Side-chain swaps in a minibinder against EutQ

The target was the ethanolamine utilization protein EutQ from Pseudomonadota.

Target sequence: MSARVIKAADVEMTHRGGPPGIARVGRAISPDLSPSMAAGFAEFDGCEVEWTVLYDEIVYVIEGEFRLGTKDGELTAQAGDVMWIPEGTSLVYRGTKARIFYTVHPGNWKDRLAE

Starting binder sequence: GKEEQLKALSQALMEADGMSSEKAVNHIVKKAPGFTREDVEEAIEEAGTTNYYYLKQELIAKQ

Modelled complex:
């Protein structure tokens, strides 16, 4: 297995939320490429997506404003900021014209759901 | 309550997103007990996908 470039334009975005608003997610690095790390892009604009993460997640904000609702309040990140989200965090993804890069560990977390 | 049931459904659907129909049915029925196996099977068939958003819309419509 060798290093490679995954072009942003080749990442297929799929619907995650809205209307109202919109949320989309696109995987760039899947478990078949890396079982230890998965990564991709997400977009959030006026839409809420509720989730409890089953992995550690790092977000880099490419553009816009990314927000994370937690039980302790809302965290806000702007373009250029990094957000860390530990495994087990119950959250609501929100944003205003937000585009993010995310990476998660373990990347093969779905394989662990079966057992 | 109703909010807790919907939260469990959303969690189960996010976990099942992209699974095969058989795996998705088994997972959703196990994790979101407010739906019968028949309801989940019909929702997947009607949605044509196990995508989180479209499947969630179908299941909510069955309530």

All structures and effects on binding described here came from prediction, and none was measured.

The first candidate, Y54E, ranked worse than the starting design. Tyr54, in the binder's fourth helix, had rested against target His15, and with glutamate there the complex could not be modelled reliably. A flexible, charged side chain was presumably a poor substitute for a broad ring beside the histidine.

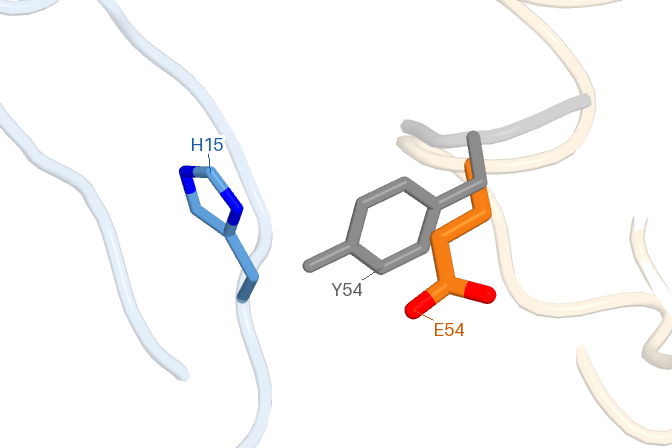
The Y54E swap beside target His15, with the old side chain in gray, the new one in orange and the target in blue. These views use one predicted model apiece and draw its polar contacts as dashes; some don't hold up in repeat predictions, and the text doesn't count them.

M14L/E15K/Y52F/Y53I ranked far worse and left the binding position uncertain. In the first helix, Met14 had touched target Arg16 and Trp51, while Glu15 had lain against target Trp51, Leu54 and Leu113. In the fourth, Tyr52 had met target Arg16, and Tyr53 had covered the target segment from His15 to Gly18. With both patches altered at once, no single swap could be blamed.

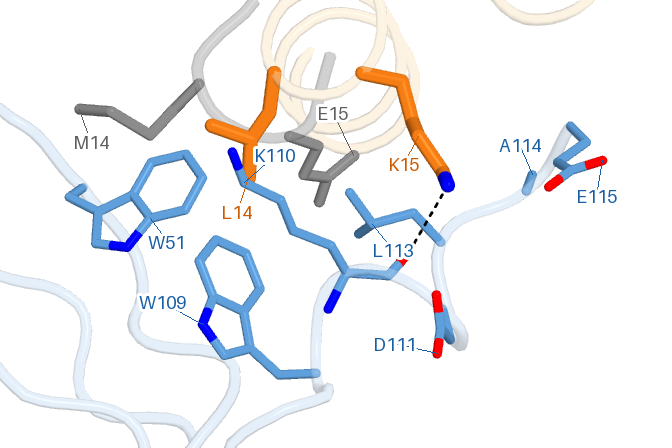
M14L and E15K, with target Trp51, Trp109, Lys110 and Leu113 among the residues shown.

The predicted effect of L6Y was negative. Leu6, in the first helix, had made no lasting contact with EutQ, yet the tyrosine variant had no dependable bound arrangement. The contacts did not explain this loss.

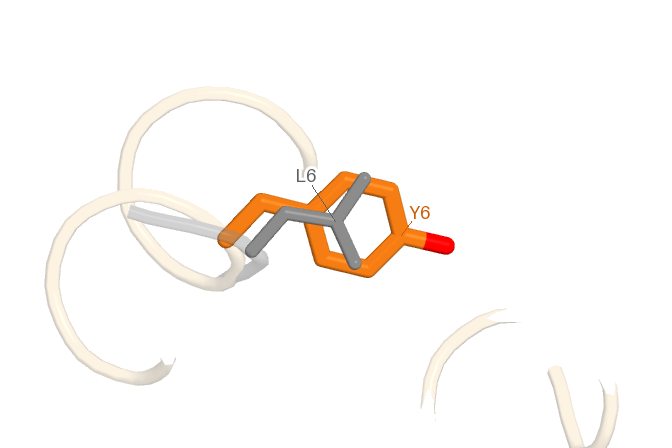
The L6Y swap, with no target residue near enough to be shown.

A47P was predicted to be harmful. Ala47 lay in the third helix and had no steady partner on the target. Proline lacks the backbone NH that a helix needs for hydrogen bonding, so a disturbed fold may have been why the variant could not be docked with confidence.

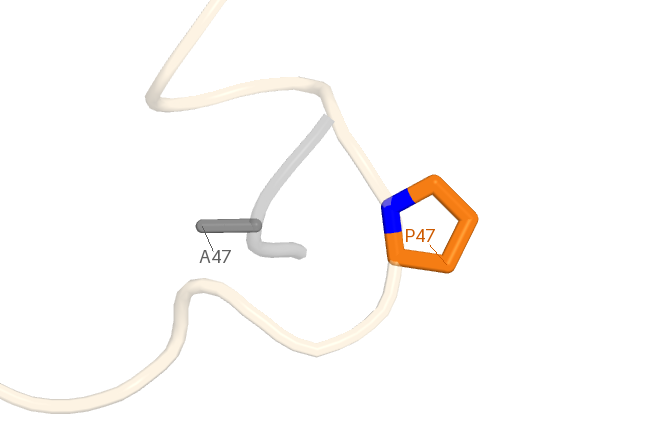
A47P laid onto the earlier design's pose, with no target residue within drawing range.

With Y53K, predicted affinity decreased sharply and no clear binding mode remained. Binder Tyr53 had lain across target His15, Arg16, Gly17 and Gly18 and formed a hydrogen bond to the backbone of Gly18. Glycines leave the backbone exposed, which suits a flat ring with a polar tip. Lysine probably could not cover that surface, and it also brought positive charge near target Arg16.

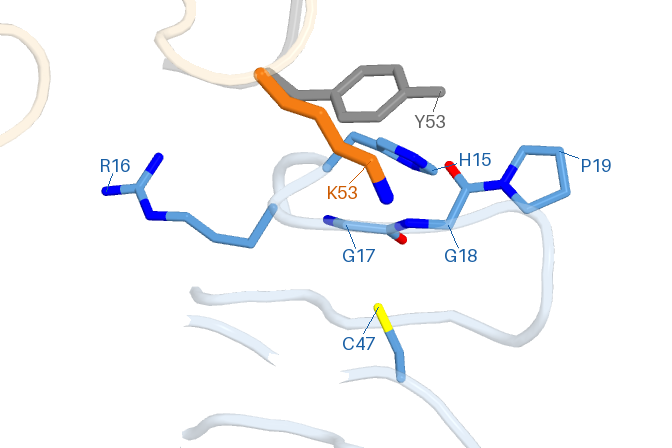
Y53K laid onto the earlier design's pose, beside target His15 through Pro19.

E15D/D17Q/M19F/Y54S was predicted to destabilize the complex greatly. Asp17, in the loop after the first helix, had formed a salt bridge with target Arg16, and its backbone had bonded to target Lys110. Neighbouring Met19 had only grazed target Leu113. The swaps removed the loop's negative charge, enlarged residue 19, shortened Glu15 and took away the Tyr54 ring. Any of these could have contributed to the unresolved binding position.

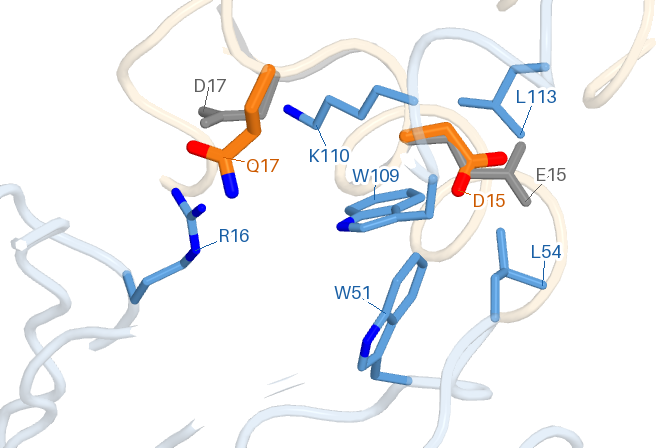
D17Q and E15D laid onto the earlier design's pose, near target Arg16, Trp51, Leu54 and Lys110.

K23R ranked better and became the best design so far. Lys23, in the second helix, had made no steady contact, whereas arginine formed a hydrogen bond to the backbone of target Lys110. The charge was unchanged, so the gain probably came from the longer reach and extra hydrogen-bond donors of the guanidinium group.

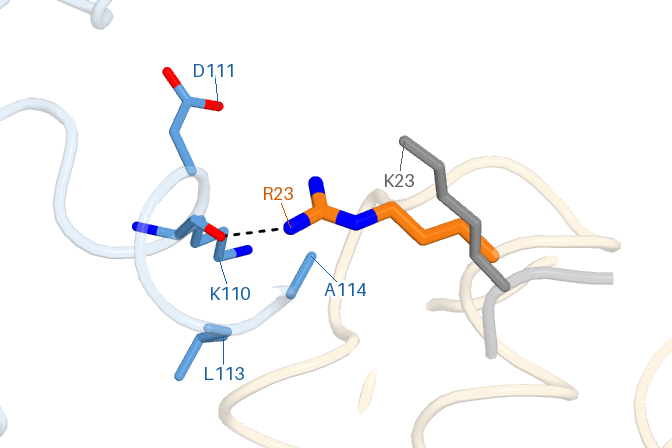
K23R beside target Lys110, Asp111, Leu113 and Ala114.

On this new background, Y54R had a strongly negative predicted effect, with no trustworthy model of the complex. Opposite charges had now both fared poorly in place of Tyr54, suggesting that an uncharged ring was what suited target His15.

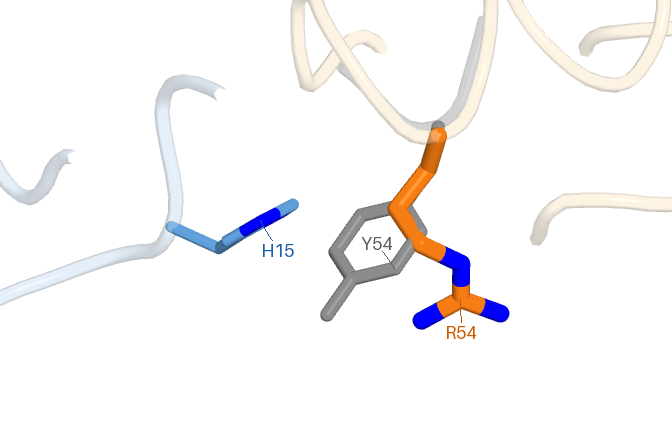
Y54R beside target His15.

Q11S ranked far below the best design so far. Gln11, in the first helix, had packed against target Trp51 and Thr52 and formed a hydrogen bond to the Thr52 backbone. Serine merely brushed Trp51. Although polar, it was apparently too short to reach the strand's backbone or cover much of the tryptophan.

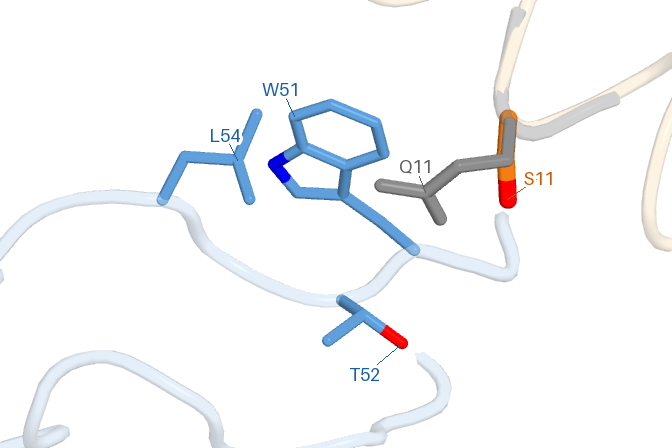
Q11S near target Trp51, Thr52 and Leu54.

Q11Y/E15L/Y52W/Y53T was predicted to be very harmful, and the binder could not be placed reliably. Larger rings replaced Gln11 at the target's Trp51 strand and Tyr52 at target Arg16, while Glu15 lost its charge and Tyr53 its ring. The earlier lysine variant made position 53 a suspect, but this candidate could not separate the causes.

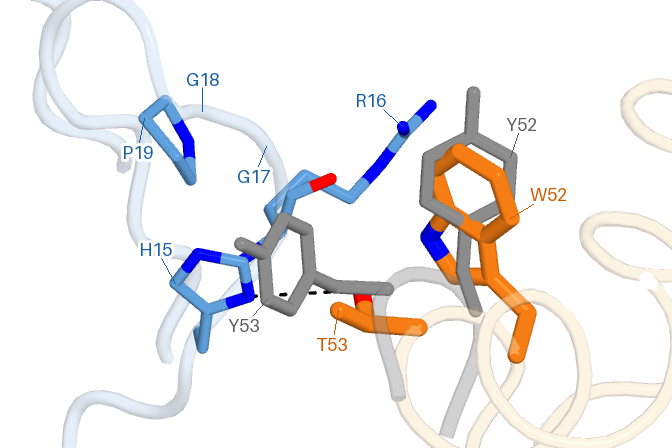
Y53T and Y52W beside target His15 through Pro19.

Y53S alone produced a large decrease in predicted affinity, again without a well-defined complex. Serine kept a hydroxyl, but had neither tyrosine's reach toward the backbone of target Gly18 nor its broad face. Together with the lysine result, this suggested that polarity could not stand in for the ring.

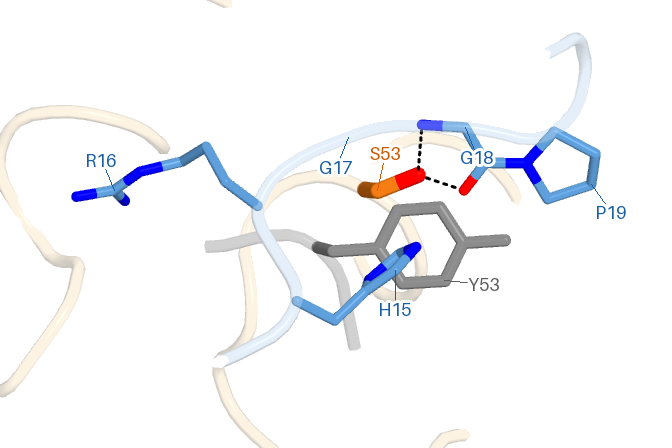
Y53S opposite target His15, Arg16, Gly17, Gly18 and Pro19.

D17I was predicted to destabilize the complex severely. In the best design so far, binder Asp17 formed salt bridges with target Arg16 and Arg27, besides its backbone bond to target Lys110. Isoleucine could not pair with the arginines, and its branched shape may also have strained the loop. No convincing bound arrangement was found.

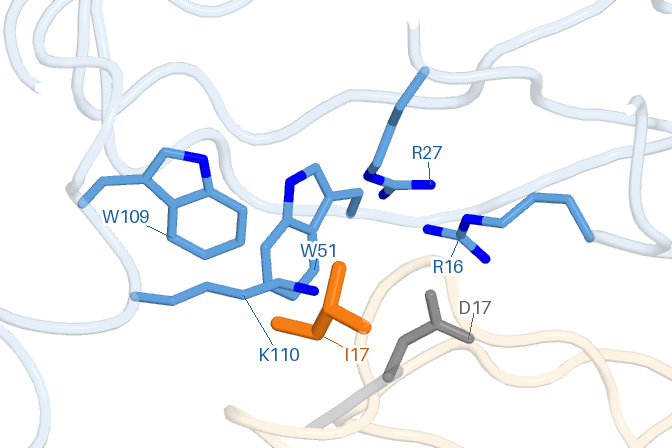
D17I among target Arg16, Arg27, Trp51, Trp109 and Lys110.

M14W/E15L/G18Q/R23Q ranked far worse, with the binder's position left in doubt. Tryptophan may have crowded the space Met14 had occupied between target Arg16 and Trp51. The candidate also gave up the Arg23 side chain that had bonded to target Lys110, made residue 15 nonpolar, and added bulk at binder Gly18, which had lightly touched that lysine. Their separate effects were unknown.

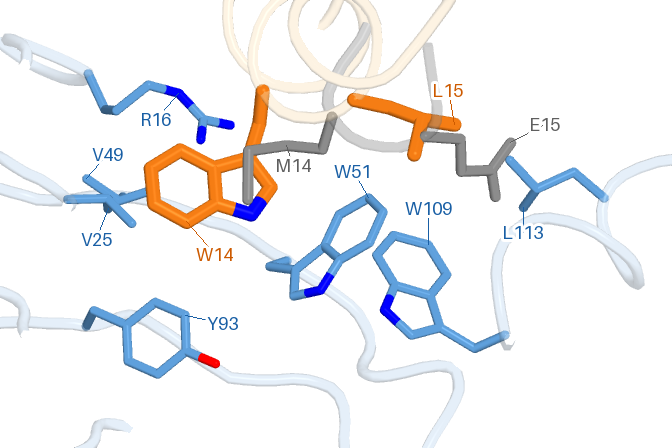
M14W and E15L near target Arg16, Val49, Trp51, Trp109 and Leu113.

Q11D/E15L/R23K/N51Q was predicted to be harmless, ranking about level with the best design so far, and was not carried forward. Asp11 kept the contact with target Trp51 and the bond to the Thr52 backbone, and added a hydrogen bond to the Thr52 side chain. Leu15 lay against target Trp51, Trp109 and Leu113, a surface suited to a nonpolar group. Binder Lys7 also gained contacts with target Glu50, Trp51 and Ser90.

Against this, residue 23 lost its bond to target Lys110, and binder Tyr54 left target His15. Loop residue Asn51 had bonded to the backbone of that histidine, whereas glutamine only skimmed target Thr14. Gains and losses may have cancelled, and Leu15 was evidently tolerable in at least this combination.

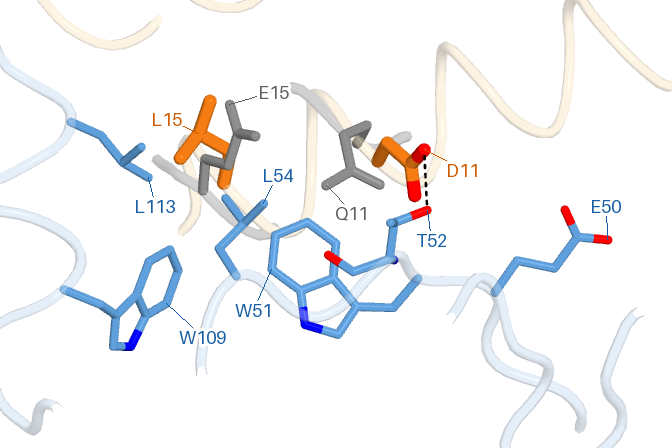
E15L and Q11D beside target Glu50, Trp51, Thr52, Leu54, Trp109 and Leu113.

Y54E, now tried in the design carrying Arg23, again ranked worse. This time the complex could be modelled, and it showed Glu54 making no steady contact where tyrosine had met target His15. That supported the inference that the ring supplied useful packing.

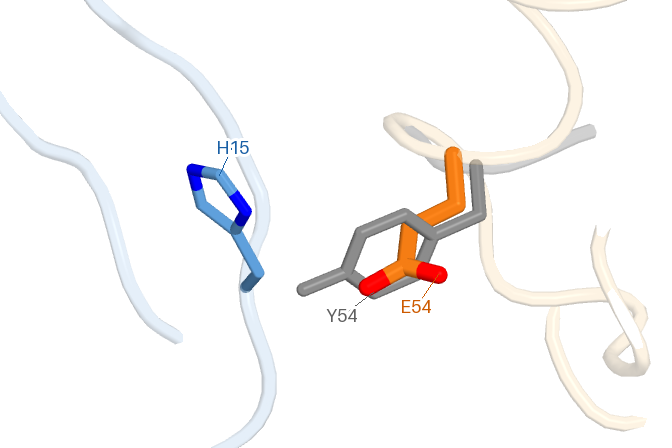
Y54E next to target His15.

With S10N, predicted affinity increased, and the swap was kept. Ser10, in the first helix, had not engaged the target, but the longer asparagine formed a hydrogen bond to the backbone of target Glu50. Binder Met14 also gained contact with target Val49. The amide probably helped fasten the helix along the strand that Gln11 already held.

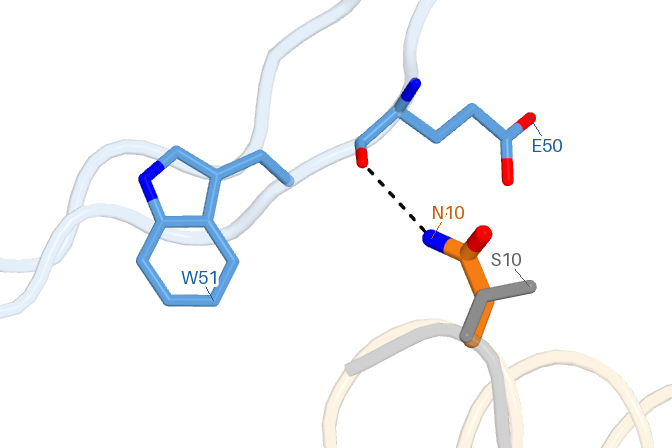
S10N beside target Glu50 and Trp51.

A47L had a negative predicted effect. Neither alanine nor leucine at this third-helix position touched EutQ consistently, so the contacts offered no explanation. Since proline had also fared poorly, the binder's own fold may have preferred a small, helix-forming residue there.

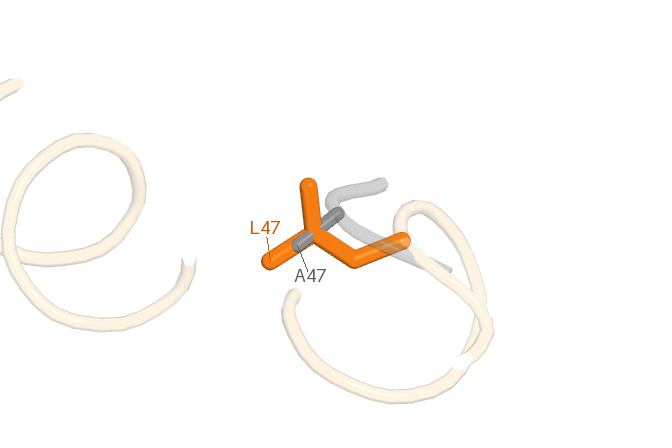
The A47L swap, with no target residue close enough to draw.

L13A/G18D/K31R/T49S was predicted to stabilize the complex and became the best design so far. In the binder's loop, Asp18 formed a salt bridge with target Arg27, where glycine had only grazed target Lys110. Arg31, in the second helix, gained a light touch on target Ala114. Residue 13 in the first helix and loop residue 49 had no steady target contact before or after.

Meanwhile, binder Met14 lost its contact with target Val49, and binder Glu15 its contact with target Trp51. A second carboxylate facing the target's arginines was a plausible source of the gain, although G18D was never tried alone.

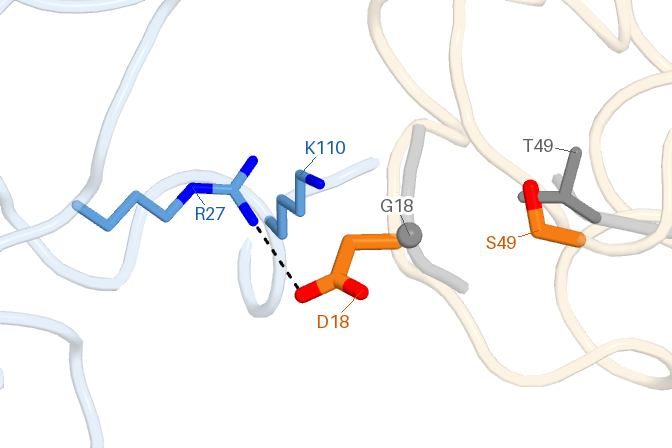
G18D and T49S, with target Arg27 and Lys110 shown.

M14A ranked far worse. Methionine had spanned target Arg16 and Trp51, but alanine touched only the tryptophan. Binder Glu15 regained contact with Trp51, yet binder Asp17 lost its salt bridge to Arg16. The long side chain therefore seemed both to fill space and to help hold the arginine in place for that pairing.

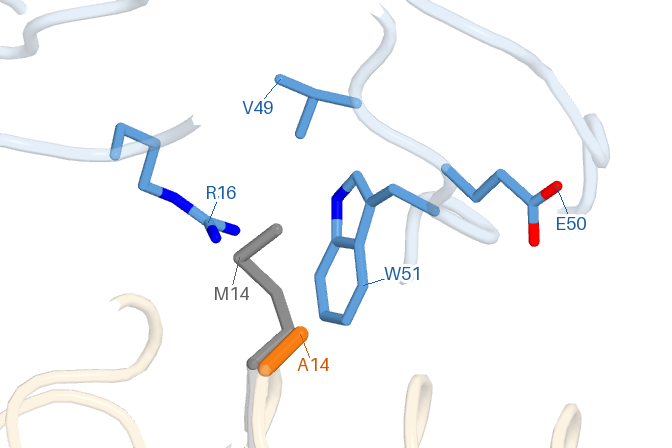
M14A near target Arg16, Val49, Glu50 and Trp51.

The best design overall carried S10N/L13A/G18D/K23R/K31R/T49S. It ranked far better than the starting design, and its interface was predicted with confidence.

Final binder sequence: GKEEQLKALNQAAMEADDMSSERAVNHIVKRAPGFTREDVEEAIEEAGSTNYYYLKQELIAKQ

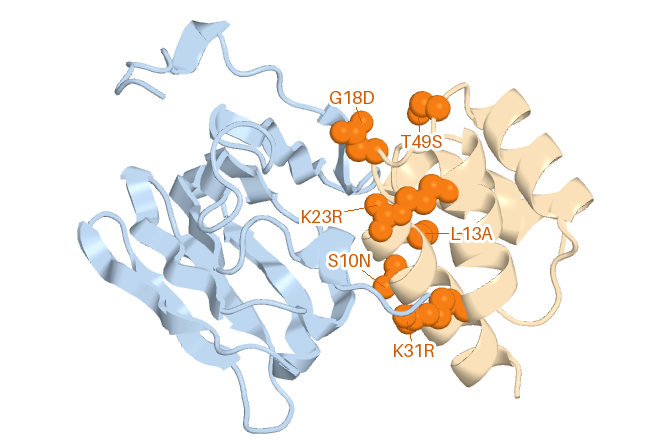
The whole final complex, with the target in pale blue, the binder in pale orange and the side chains that differ from the start as orange spheres.

For EutQ, the predictions favored a binder with a long nonpolar side chain, Met14, between target Arg16 and Trp51, and with Asn10 and Gln11 bonding to the target backbone at Glu50 and Thr52. They favored an acidic loop facing target Arg16 and Arg27, with firmer evidence for Asp17 than for Asp18. Tyr53 and Tyr54 supplied rings for the target segment beginning at His15, supported by binder Asn51 and Tyr52, which were never swapped alone. Arg23 reached the backbone of target Lys110, while binder Glu15, His27 and Lys30 lay along the target's C-terminal end at Leu113 and Glu115.

The predictions disfavored shrinking binder residue 11 to serine or residue 14 to alanine, making residue 17 nonpolar, and replacing Tyr53 or Tyr54 with small or charged side chains. Even away from the interface, tyrosine at position 6 and proline or leucine at position 47 ranked worse. The favored route was to keep the central packing and add polar side chains able to reach exposed backbone and charges around it.